Substitution series of a nanobody against SKIP19

The target is the F-box protein SKIP19 of Arabidopsis thaliana.

Target sequence: MASSSSPPAAMEVGESTNWTELPPELTSAILHRLGAIEILENAQKVCRSWRRVCKDPSMWRKIDMHNLGDLDDMDYNLEIMCRHAVDRSQGGLVDIGIWYFGTVDLLNYIAHRSSNLRSLRLIRCSQITDDGFVEAVVKLPLEELELSYCSFSVESLRVVGQCCLNMKTLKLNKHPQKENDDDALAIAETMPKLRHLQLCGNGLSDTGLNAILDNCSNLEHLDLRRCFNVNLVGDLQKRCFESVKVVRHPNDSIHDIDIGSSEDEDPYDFSDIDLMSGDDDFEGYYDFSGASDFSDYDQFDF

Starting nanobody, numbered sequentially along the chain: QVQLQESGGGLVQAGGSLRLSCAASQREFKWFTMGWYRQAPGKEREFVATISRSGSTNYADSVKGRFTISRDNAKNTVYLQMNSLKPEDTAVYYCAAEWMTPLEDFDYWGQGTQVTVSS

Computed backbone of the complex, before any changes:
């Protein structure tokens, strides 16, 4: 069986529906569900009405550059495409996510043009240096930062916390680590306004966790999945329950975390599962370092 | 940000020729569709020619056979060779760029270069 898909939900839309004649407000609602790549490569080419909506700066307040990481097989350059999307925002960009292709030059391009950027998400971006990351990010009024499967130092994290004084959400996801409290201590020292903290795979111990609880008194959500050096029982468990509204435990499922295939370099990794969850209909899989792995709108010549 | 700078405009007699150039700065020029548009005094801006990433060209009927658009990706430059010029070709000529589409609403525009054809 060669088919990789079930009938798509879009089958329920009648074949007589003329998408090119929809009111602009409905067109906008549909197109807001698409990522930047789909908009630039497909949706904006459908008709003049769709292209007009796709060029509205309000469509580009949030840029999602999610991709599969197969950069060499593409007919286009994702970094250049991303710069174009940022240009479309006309300075109104508030949220951007970049998978795989991020570079220091791209971060600087974004930072120079996006003075109101509040959310930056970097997933599997291995080409960004600590100095380059810090230089770009400390100029931004960030309230949300995600660093997933990136190799930034604790000193970079500390500097970001010292300069981005309104940090409310931090996601710092790693393959499960050996015991190390450095990240936890840096967070406790520099990010007292955090409301949401995700530390999947962090090496923190009970000591690091207590430091976070001591200093992040506004914390509402704490995600400790795959933090295998935390023993969340007894007094510590009681402290978390009393201080934090939502706590995810070290052994809780991670199927809703973006997980790609990974090499298992850590002997303390007890899971060999990759997980992709959330809005994906394929069901997620775990990415413990023990061990990813899927109409078209009709195009009209204008 | 794509920055576009036109050159090569000027005054020429009817039947003459000019070659316009448009230099793009600081980017991978090859990923964009390039175009030329023109605007005569008191008229709307009108399409002249486009050249796709792959080199496919399209021309307005009023210029077919007289104008040739070309691109040199190594030099980040697009050209408009204009032959057999007529007084009605008098306009400000604008270079434009857009992500891989021939649609009229280009995101990036040059400042324009004046072409004047005297009778």
């Amino acid at each position: 069986m060669a088919s990789s898909s079930s009938p798509p939900a879009a089958m329920e839309v009648g074949e007589s529906t003329n998408w090119t004649e929809l009111p602009p407000e409905l067109t906008s609602a549909i197109l807001h569900r698409l990522g930047a790549i789909e908009i630039l490569e497909n949706a904006q080419k459908v008709c003049r009405s769709w292209r007009r909506v796709c060029k509205d700066p309000s469509m580009w307040r949030k840029i999602d550059m999610h991709n599969l990481g197969d950069l060499d097989d593409m007919d286009y350059n994702l970094e250049i495409m991303c710069r174009h999307a940022v240009d479309r925002s006309q300075g109104g960009l508030v949220d951007i996510g970049i998978w795989y292709f991020g570079t220091v030059d791209l971060l600087n391009y974004i930072a120079h043009r996006s003075s109101n950027l509040r959310s930056l998400r970097l997933i599997r971006c291995s080409q960004i240096t600590d100095d380059g990351f810090v230089e770009a990010v400390v100029k931004l009024p960030l309230e949300e930062l995600e660093l997933s499967y990136c190799s930034f130092s604790v000193e970079s994290l500390r500097v970001v916390g010292q300069c981005c004084l309104n940090m409310k959400t931090l996601k710092l996801n790693k393959h499960p680590q050996k015991e190390n409290d450095d990240d936890a201590l840096a967070i406790a020292e520099t990010m007292p306004k955090l409301r949401h903290l995700q530390l999947c795979g962090n090496g923190l111990s009970d000591t690091g966790l207590n430091a976070i609880l001591d200093n992040c008194s506004n914390l509402e959500h704490l995600d400790l999945r795959r933090c295998f050096n935390v023993n969340l029982v007894g007094d510590l468990q009681k402290r978390c329950f009393e201080s934090v509204k939502v706590v995810r435990h070290p052994n809780d499922s991670i199927h809703d975390i973006d997980i790609g295939s990974s090499e298992d370099e850590d002997p303390y990794d007890f899971s060999d599962i990759d997980l992709m969850s959330g809005d994906d209909d394929f069901e997620g899989y775990y990415d413990f370092s023990g061990a990813s792995d899927f109409s078209d709108y009709d195009q009209f010549d204008f | 940000q794509v920055q576009l700078q036109e050159s090569g405009g000027g005054l020429v007699q009817a039947g003459g020729s000019l070659r316009l150039s448009c230099a793009a700065s600081q980017r991978e020029f090859k990923w964009f569709t390039m175009g030329w548009y023109r605007q005569a005094p008191g008229k709307e801006r009108e399409f002249v020619a486009t050249i796709s990433r792959s080199g496919s060209t399209n021309y307005a009927d009023s210029v077919k056979g007289r104008f040739t658009i070309s691109r040199d990706n190594a030099k980040n430059t697009v050209y408009l060779q204009m032959n057999s010029l007529k007084p009605e070709d008098t306009a400000v000529y604008y270079c434009a760029a857009e992500w891989m589409t021939p649609l009229e609403d280009f995101d990036y525009w040059g400042q324009g270069t004046q072409v004047t054809v005297s009778s």

All structures and binding effects described here are computed and would need to be confirmed by experiment.

Design 1 changes the nanobody's W to L at position 99, in CDR3, and is a far poorer predicted binder than the starting sequence, which remains the baseline. W99 lies against target L40, Y76, I80, M81 and H84 and hydrogen-bonds to target E41. With leucine, no reliable binding mode emerges. The smaller side chain probably cannot cover this largely hydrophobic surface, and it has no counterpart to the indole NH.

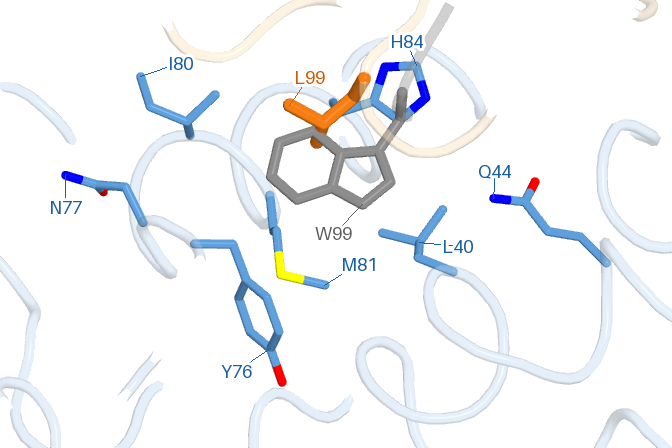
W to L at position 99, with the old side chain in gray, the new one in orange and target residues including L40, Y76, I80, M81 and H84 in blue. The close-ups each come from a single predicted structure, whose polar contacts are dashed; the text follows the consensus of the predictions, so the two can differ.

Design 2, L to V at position 103 in CDR3, is predicted to be neutral and is not carried forward. Both side chains rest against target R51, suggesting that a shorter aliphatic group serves this contact about equally well.

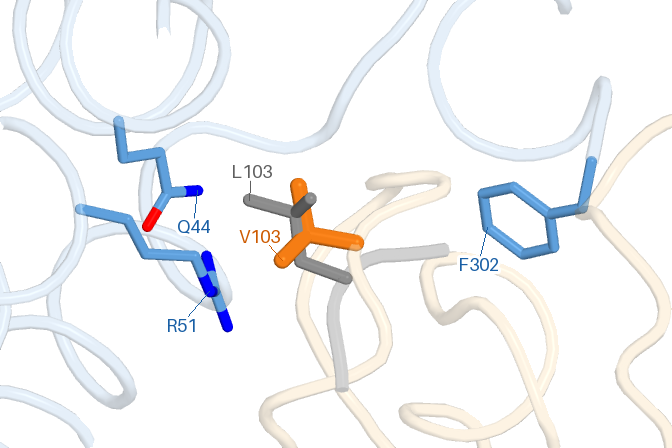
L to V at position 103, with target Q44, R51 and F302.

Design 3, M to D at position 100 in CDR3, is strongly favored by the calculation and becomes the baseline. M100 only grazes target E41, K45 and Y76, whereas D100 makes a backbone hydrogen bond to K45. A small acidic residue may suit the neighborhood of this lysine better than a little-used hydrophobic one. Elsewhere, binder R27 gains contacts with target I80 and R83 and a salt bridge to D87, while binder Q1 and R53 lose hydrogen bonds, so the benefit may not be entirely local.

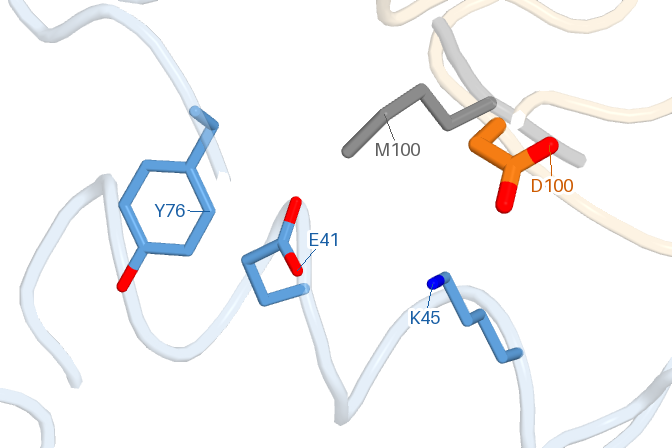
M to D at position 100, with target E41, K45 and Y76.

In design 4, W to V at position 31 in CDR1 is predicted to be strongly deleterious, and W31 is retained. The tryptophan spans target Y76, N77 and I80 and hydrogen-bonds to the backbone of D75. Valine reaches only Y76, and binder R27 also loses its hold on target I80, R83 and D87. A short, branched side chain appears too small for this patch.

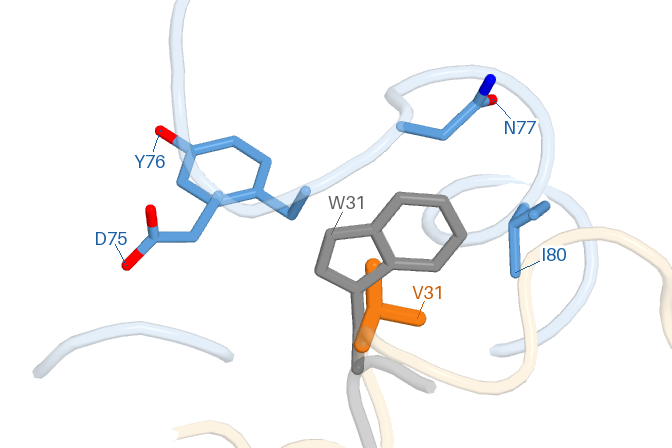
W to V at position 31, with target D75, Y76, N77 and I80.

Design 5, carrying E to W at position 98 in CDR3, is a much poorer predicted binder than the baseline and is set aside. E98 forms salt bridges with target R51, K55 and R88 and a hydrogen bond with H84. The variant cannot be placed on the target with confidence, plausibly because a bulky neutral ring replaces the charge that complements this basic cluster.

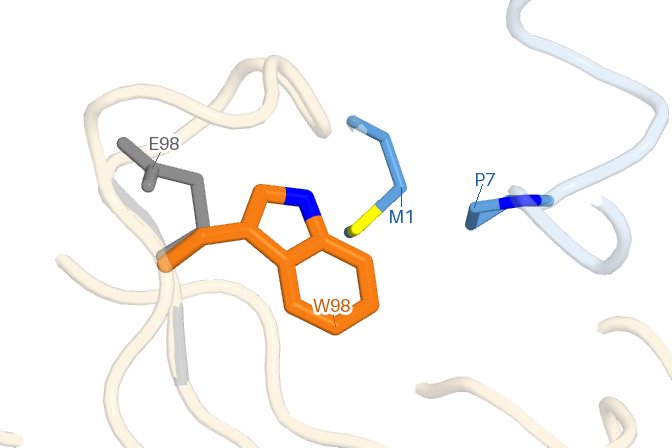
E to W at position 98, with the previous binder superimposed on the new pose and target M1 and P7 drawn.

Design 6, P to W at position 102 in CDR3, is disfavored by the calculation, leaving the baseline unchanged. Proline contacts target K45, while tryptophan also reaches V13, C47, R48 and R51 and hydrogen-bonds to the backbone of Q44. Its neighbors shift, however: binder E98 loses its hydrogen bond to target H84, binder T101 leaves target R51, and binder D100 trades its backbone bond for other contacts with target Q44 and K45. These changes, or the loss of proline's rigidity, may outweigh the added surface.

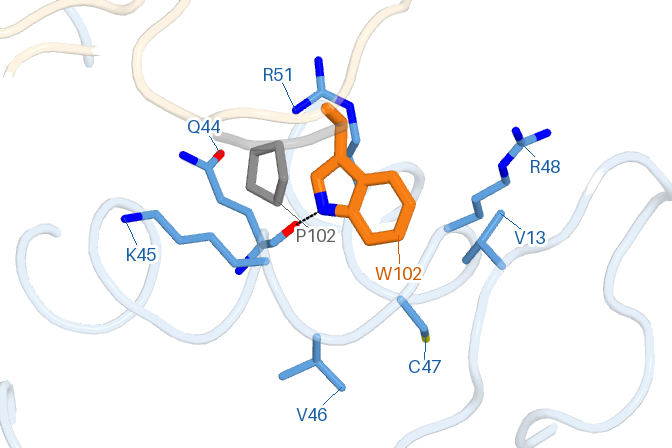
P to W at position 102, with target V13, Q44, K45, C47, R48 and R51.

Design 7 substitutes E to D at position 98 and is a much better predicted binder, becoming the baseline with both D98 and D100. Aspartate keeps the salt bridges to target R51, K55 and R88 and the hydrogen bond to H84, though it no longer packs against R51. In addition, binder E104 gains a salt bridge to target R48, and binder D107 settles against target R88. The same charge on a side chain one methylene shorter may let the loop sit more closely on the basic surface.

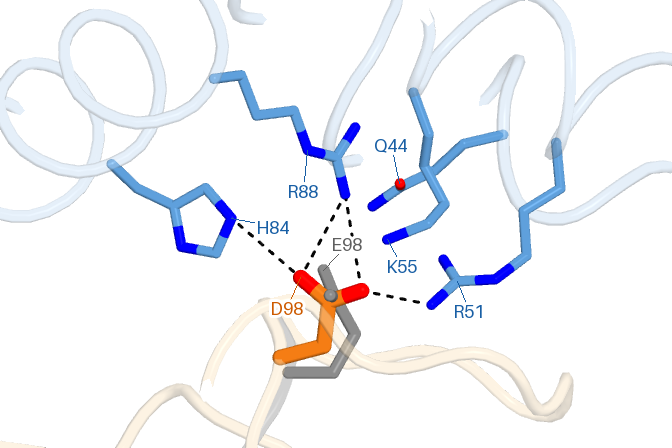
E to D at position 98, with target Q44, R51, K55, H84 and R88.

Design 8, F to L at position 32 in CDR1, is strongly disfavored by the calculation and is not kept. F32 lies against target I80 and H84, whereas leucine only brushes H84. Binder R27 also disengages from target I80, R83 and D87, and new contacts from binder Q1 and E28 apparently do not compensate. The ring may both cover the target helix and help position CDR1.

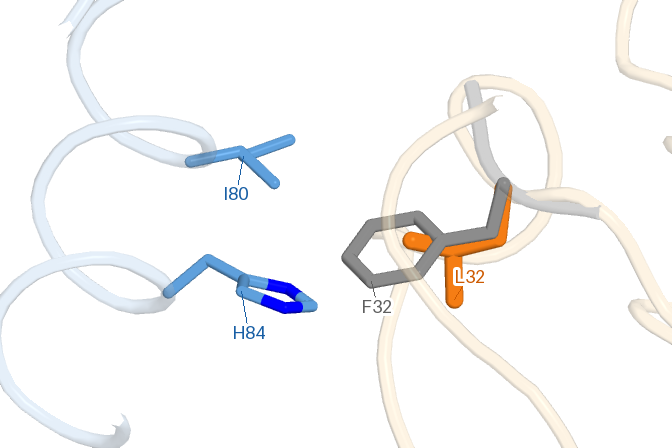
F to L at position 32, with target I80 and H84.

Design 9 combines W to K at position 31 with F to W at position 32 and is a far poorer predicted binder, so the baseline stands. The original pair covers target Y76, N77, I80 and H84, and the variant yields no dependable model of the complex. Loss of the ring at 31, crowding at 32 or both could be responsible.

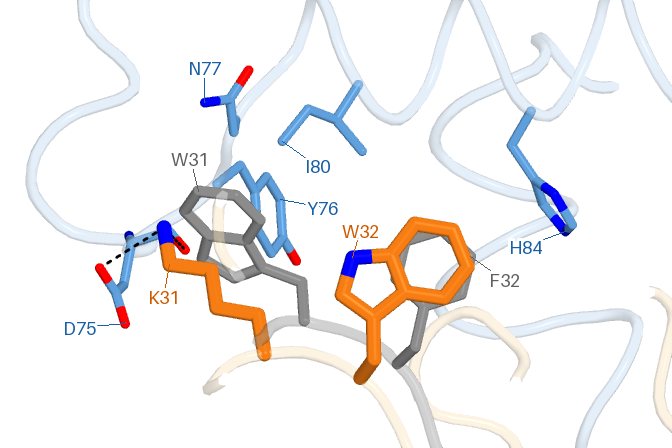
W to K at position 31 and F to W at position 32, with target D75, Y76, N77, I80 and H84.

In design 10, R to Y at position 27 in CDR1 together with D to P at position 100 is predicted to be deleterious, and neither is adopted. Y27 preserves the contacts with target I80 and R83, but the salt bridge to D87 becomes a hydrogen bond. D100, only loosely in touch with target L40, Q44 and K45 in this baseline, gives way to a proline that meets target F302. Binder D98 also loses its salt bridge to target K55. Poorer charge pairing is a plausible cause, but the two substitutions cannot be separated.

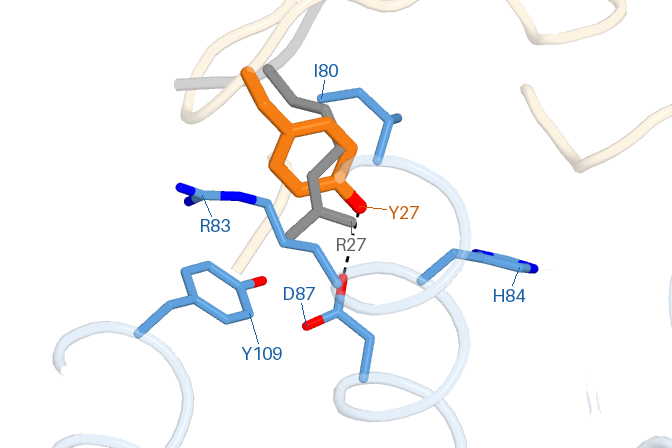
R to Y at position 27, with target I80, R83, H84, D87 and Y109.

Design 11 pairs Q to E at position 26 with F to Y at position 32, both in CDR1, and is a slightly better predicted binder, so both enter the baseline. Q26 has no consistent partner, whereas E26 forms a salt bridge with target R83 and lies against Y109. Y32 keeps a ring against target H84 and adds a hydrogen bond to it, but gives up the contact with I80. Either substitution could account for the small gain.

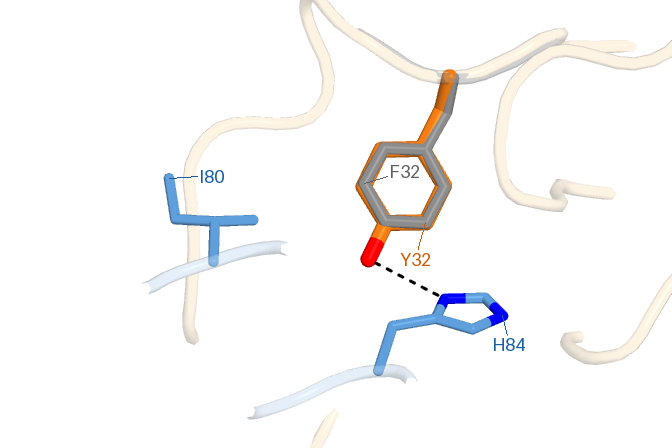
F to Y at position 32, with target I80 and H84.

In design 12, W to F at position 31 is predicted to be neutral, and the baseline keeps W31. Phenylalanine lacks the hydrogen bond to the backbone of target D75 but still covers D75, Y76, N77 and I80, and binder R53 gains a salt bridge to target D75. Set beside the valine result, this suggests that a broad aromatic face matters more here than the indole hydrogen bond.

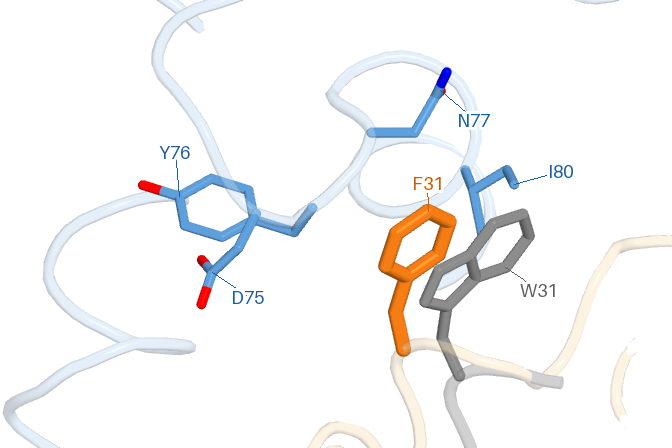
W to F at position 31, with target D75, Y76, N77 and I80.

Design 13, Y to K at position 108 in CDR3, is slightly disfavored by the calculation and is not retained. Y108 both packs against and hydrogen-bonds to target H84 and D87, while lysine offers only a salt bridge to D87. The new charge pair seems not quite to replace the ring and its hydroxyl.

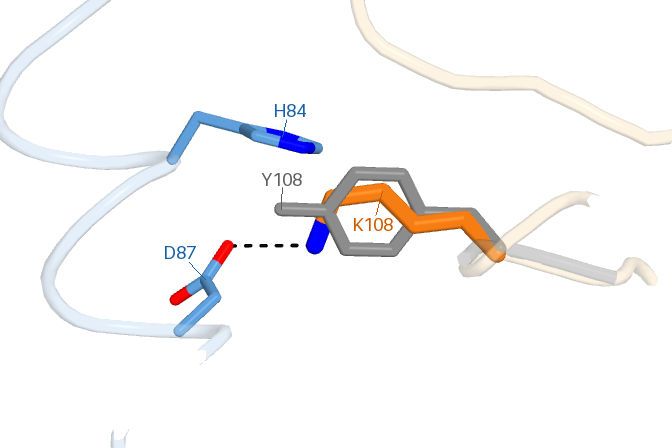
Y to K at position 108, with target H84 and D87.

Design 14, with W to E at position 99 and F to Q at position 106 in CDR3, is a far poorer predicted binder than the baseline. No well-defined complex is obtained. F106 has only marginal contact with target R51 and K55, while W99 is extensively engaged. Given design 1, loss of the tryptophan is the likelier cause, although a contribution from position 106 cannot be excluded.

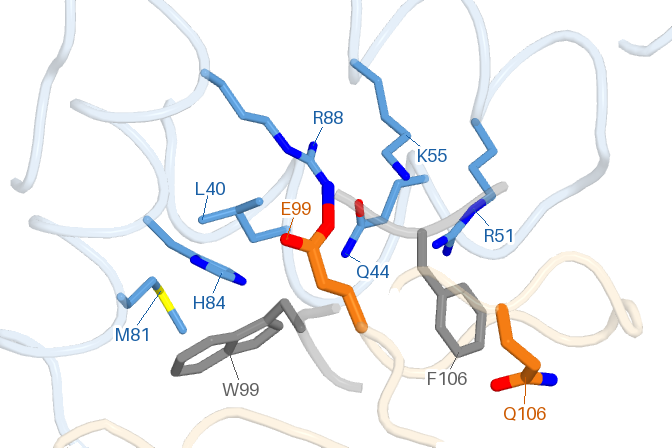
W to E at position 99 and F to Q at position 106, with target L40, Q44, R51, K55, M81, H84 and R88.

Design 11 ranks highest overall and is a far better predicted binder than the starting nanobody. It carries Q to E at position 26, F to Y at position 32, E to D at position 98 and M to D at position 100.

Its sequence is: QVQLQESGGGLVQAGGSLRLSCAASEREFKWYTMGWYRQAPGKEREFVATISRSGSTNYADSVKGRFTISRDNAKNTVYLQMNSLKPEDTAVYYCAADWDTPLEDFDYWGQGTQVTVSS

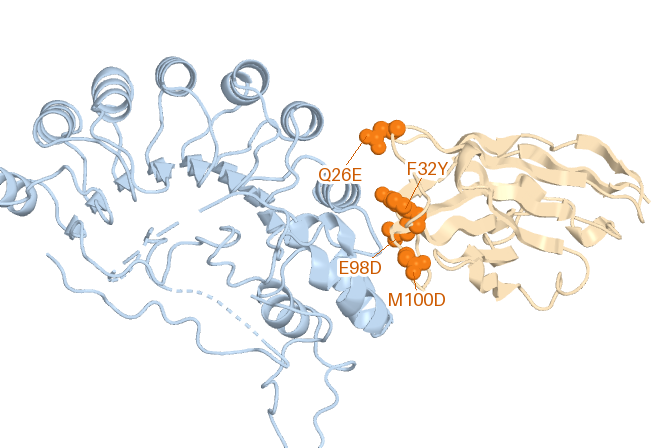
The whole complex of design 11, with the target in pale blue, the binder in pale orange and the side chains that differ from the start as orange spheres.

Against SKIP19, the predictions favor an acidic CDR3 facing target K45, R48, R51, K55 and R88. Aspartate is preferred over glutamate at binder position 98 and over methionine at 100, with binder E104 and D107 supplying further salt bridges. The adjoining target surface around Y76, I80 and H84 calls for aromatic side chains: tryptophan at binder position 99, tryptophan or phenylalanine at 31, phenylalanine or tyrosine at 32 and, less critically, tyrosine at 108. Binder E26 and R27 complement target R83 and D87, though neither is tested alone, and position 103 accepts leucine or valine. The calculation disfavors smaller aliphatic residues at 31, 32 and 99, a bulky neutral residue in place of the acid at 98, and tryptophan in place of proline at 102, even though it touches more of the target.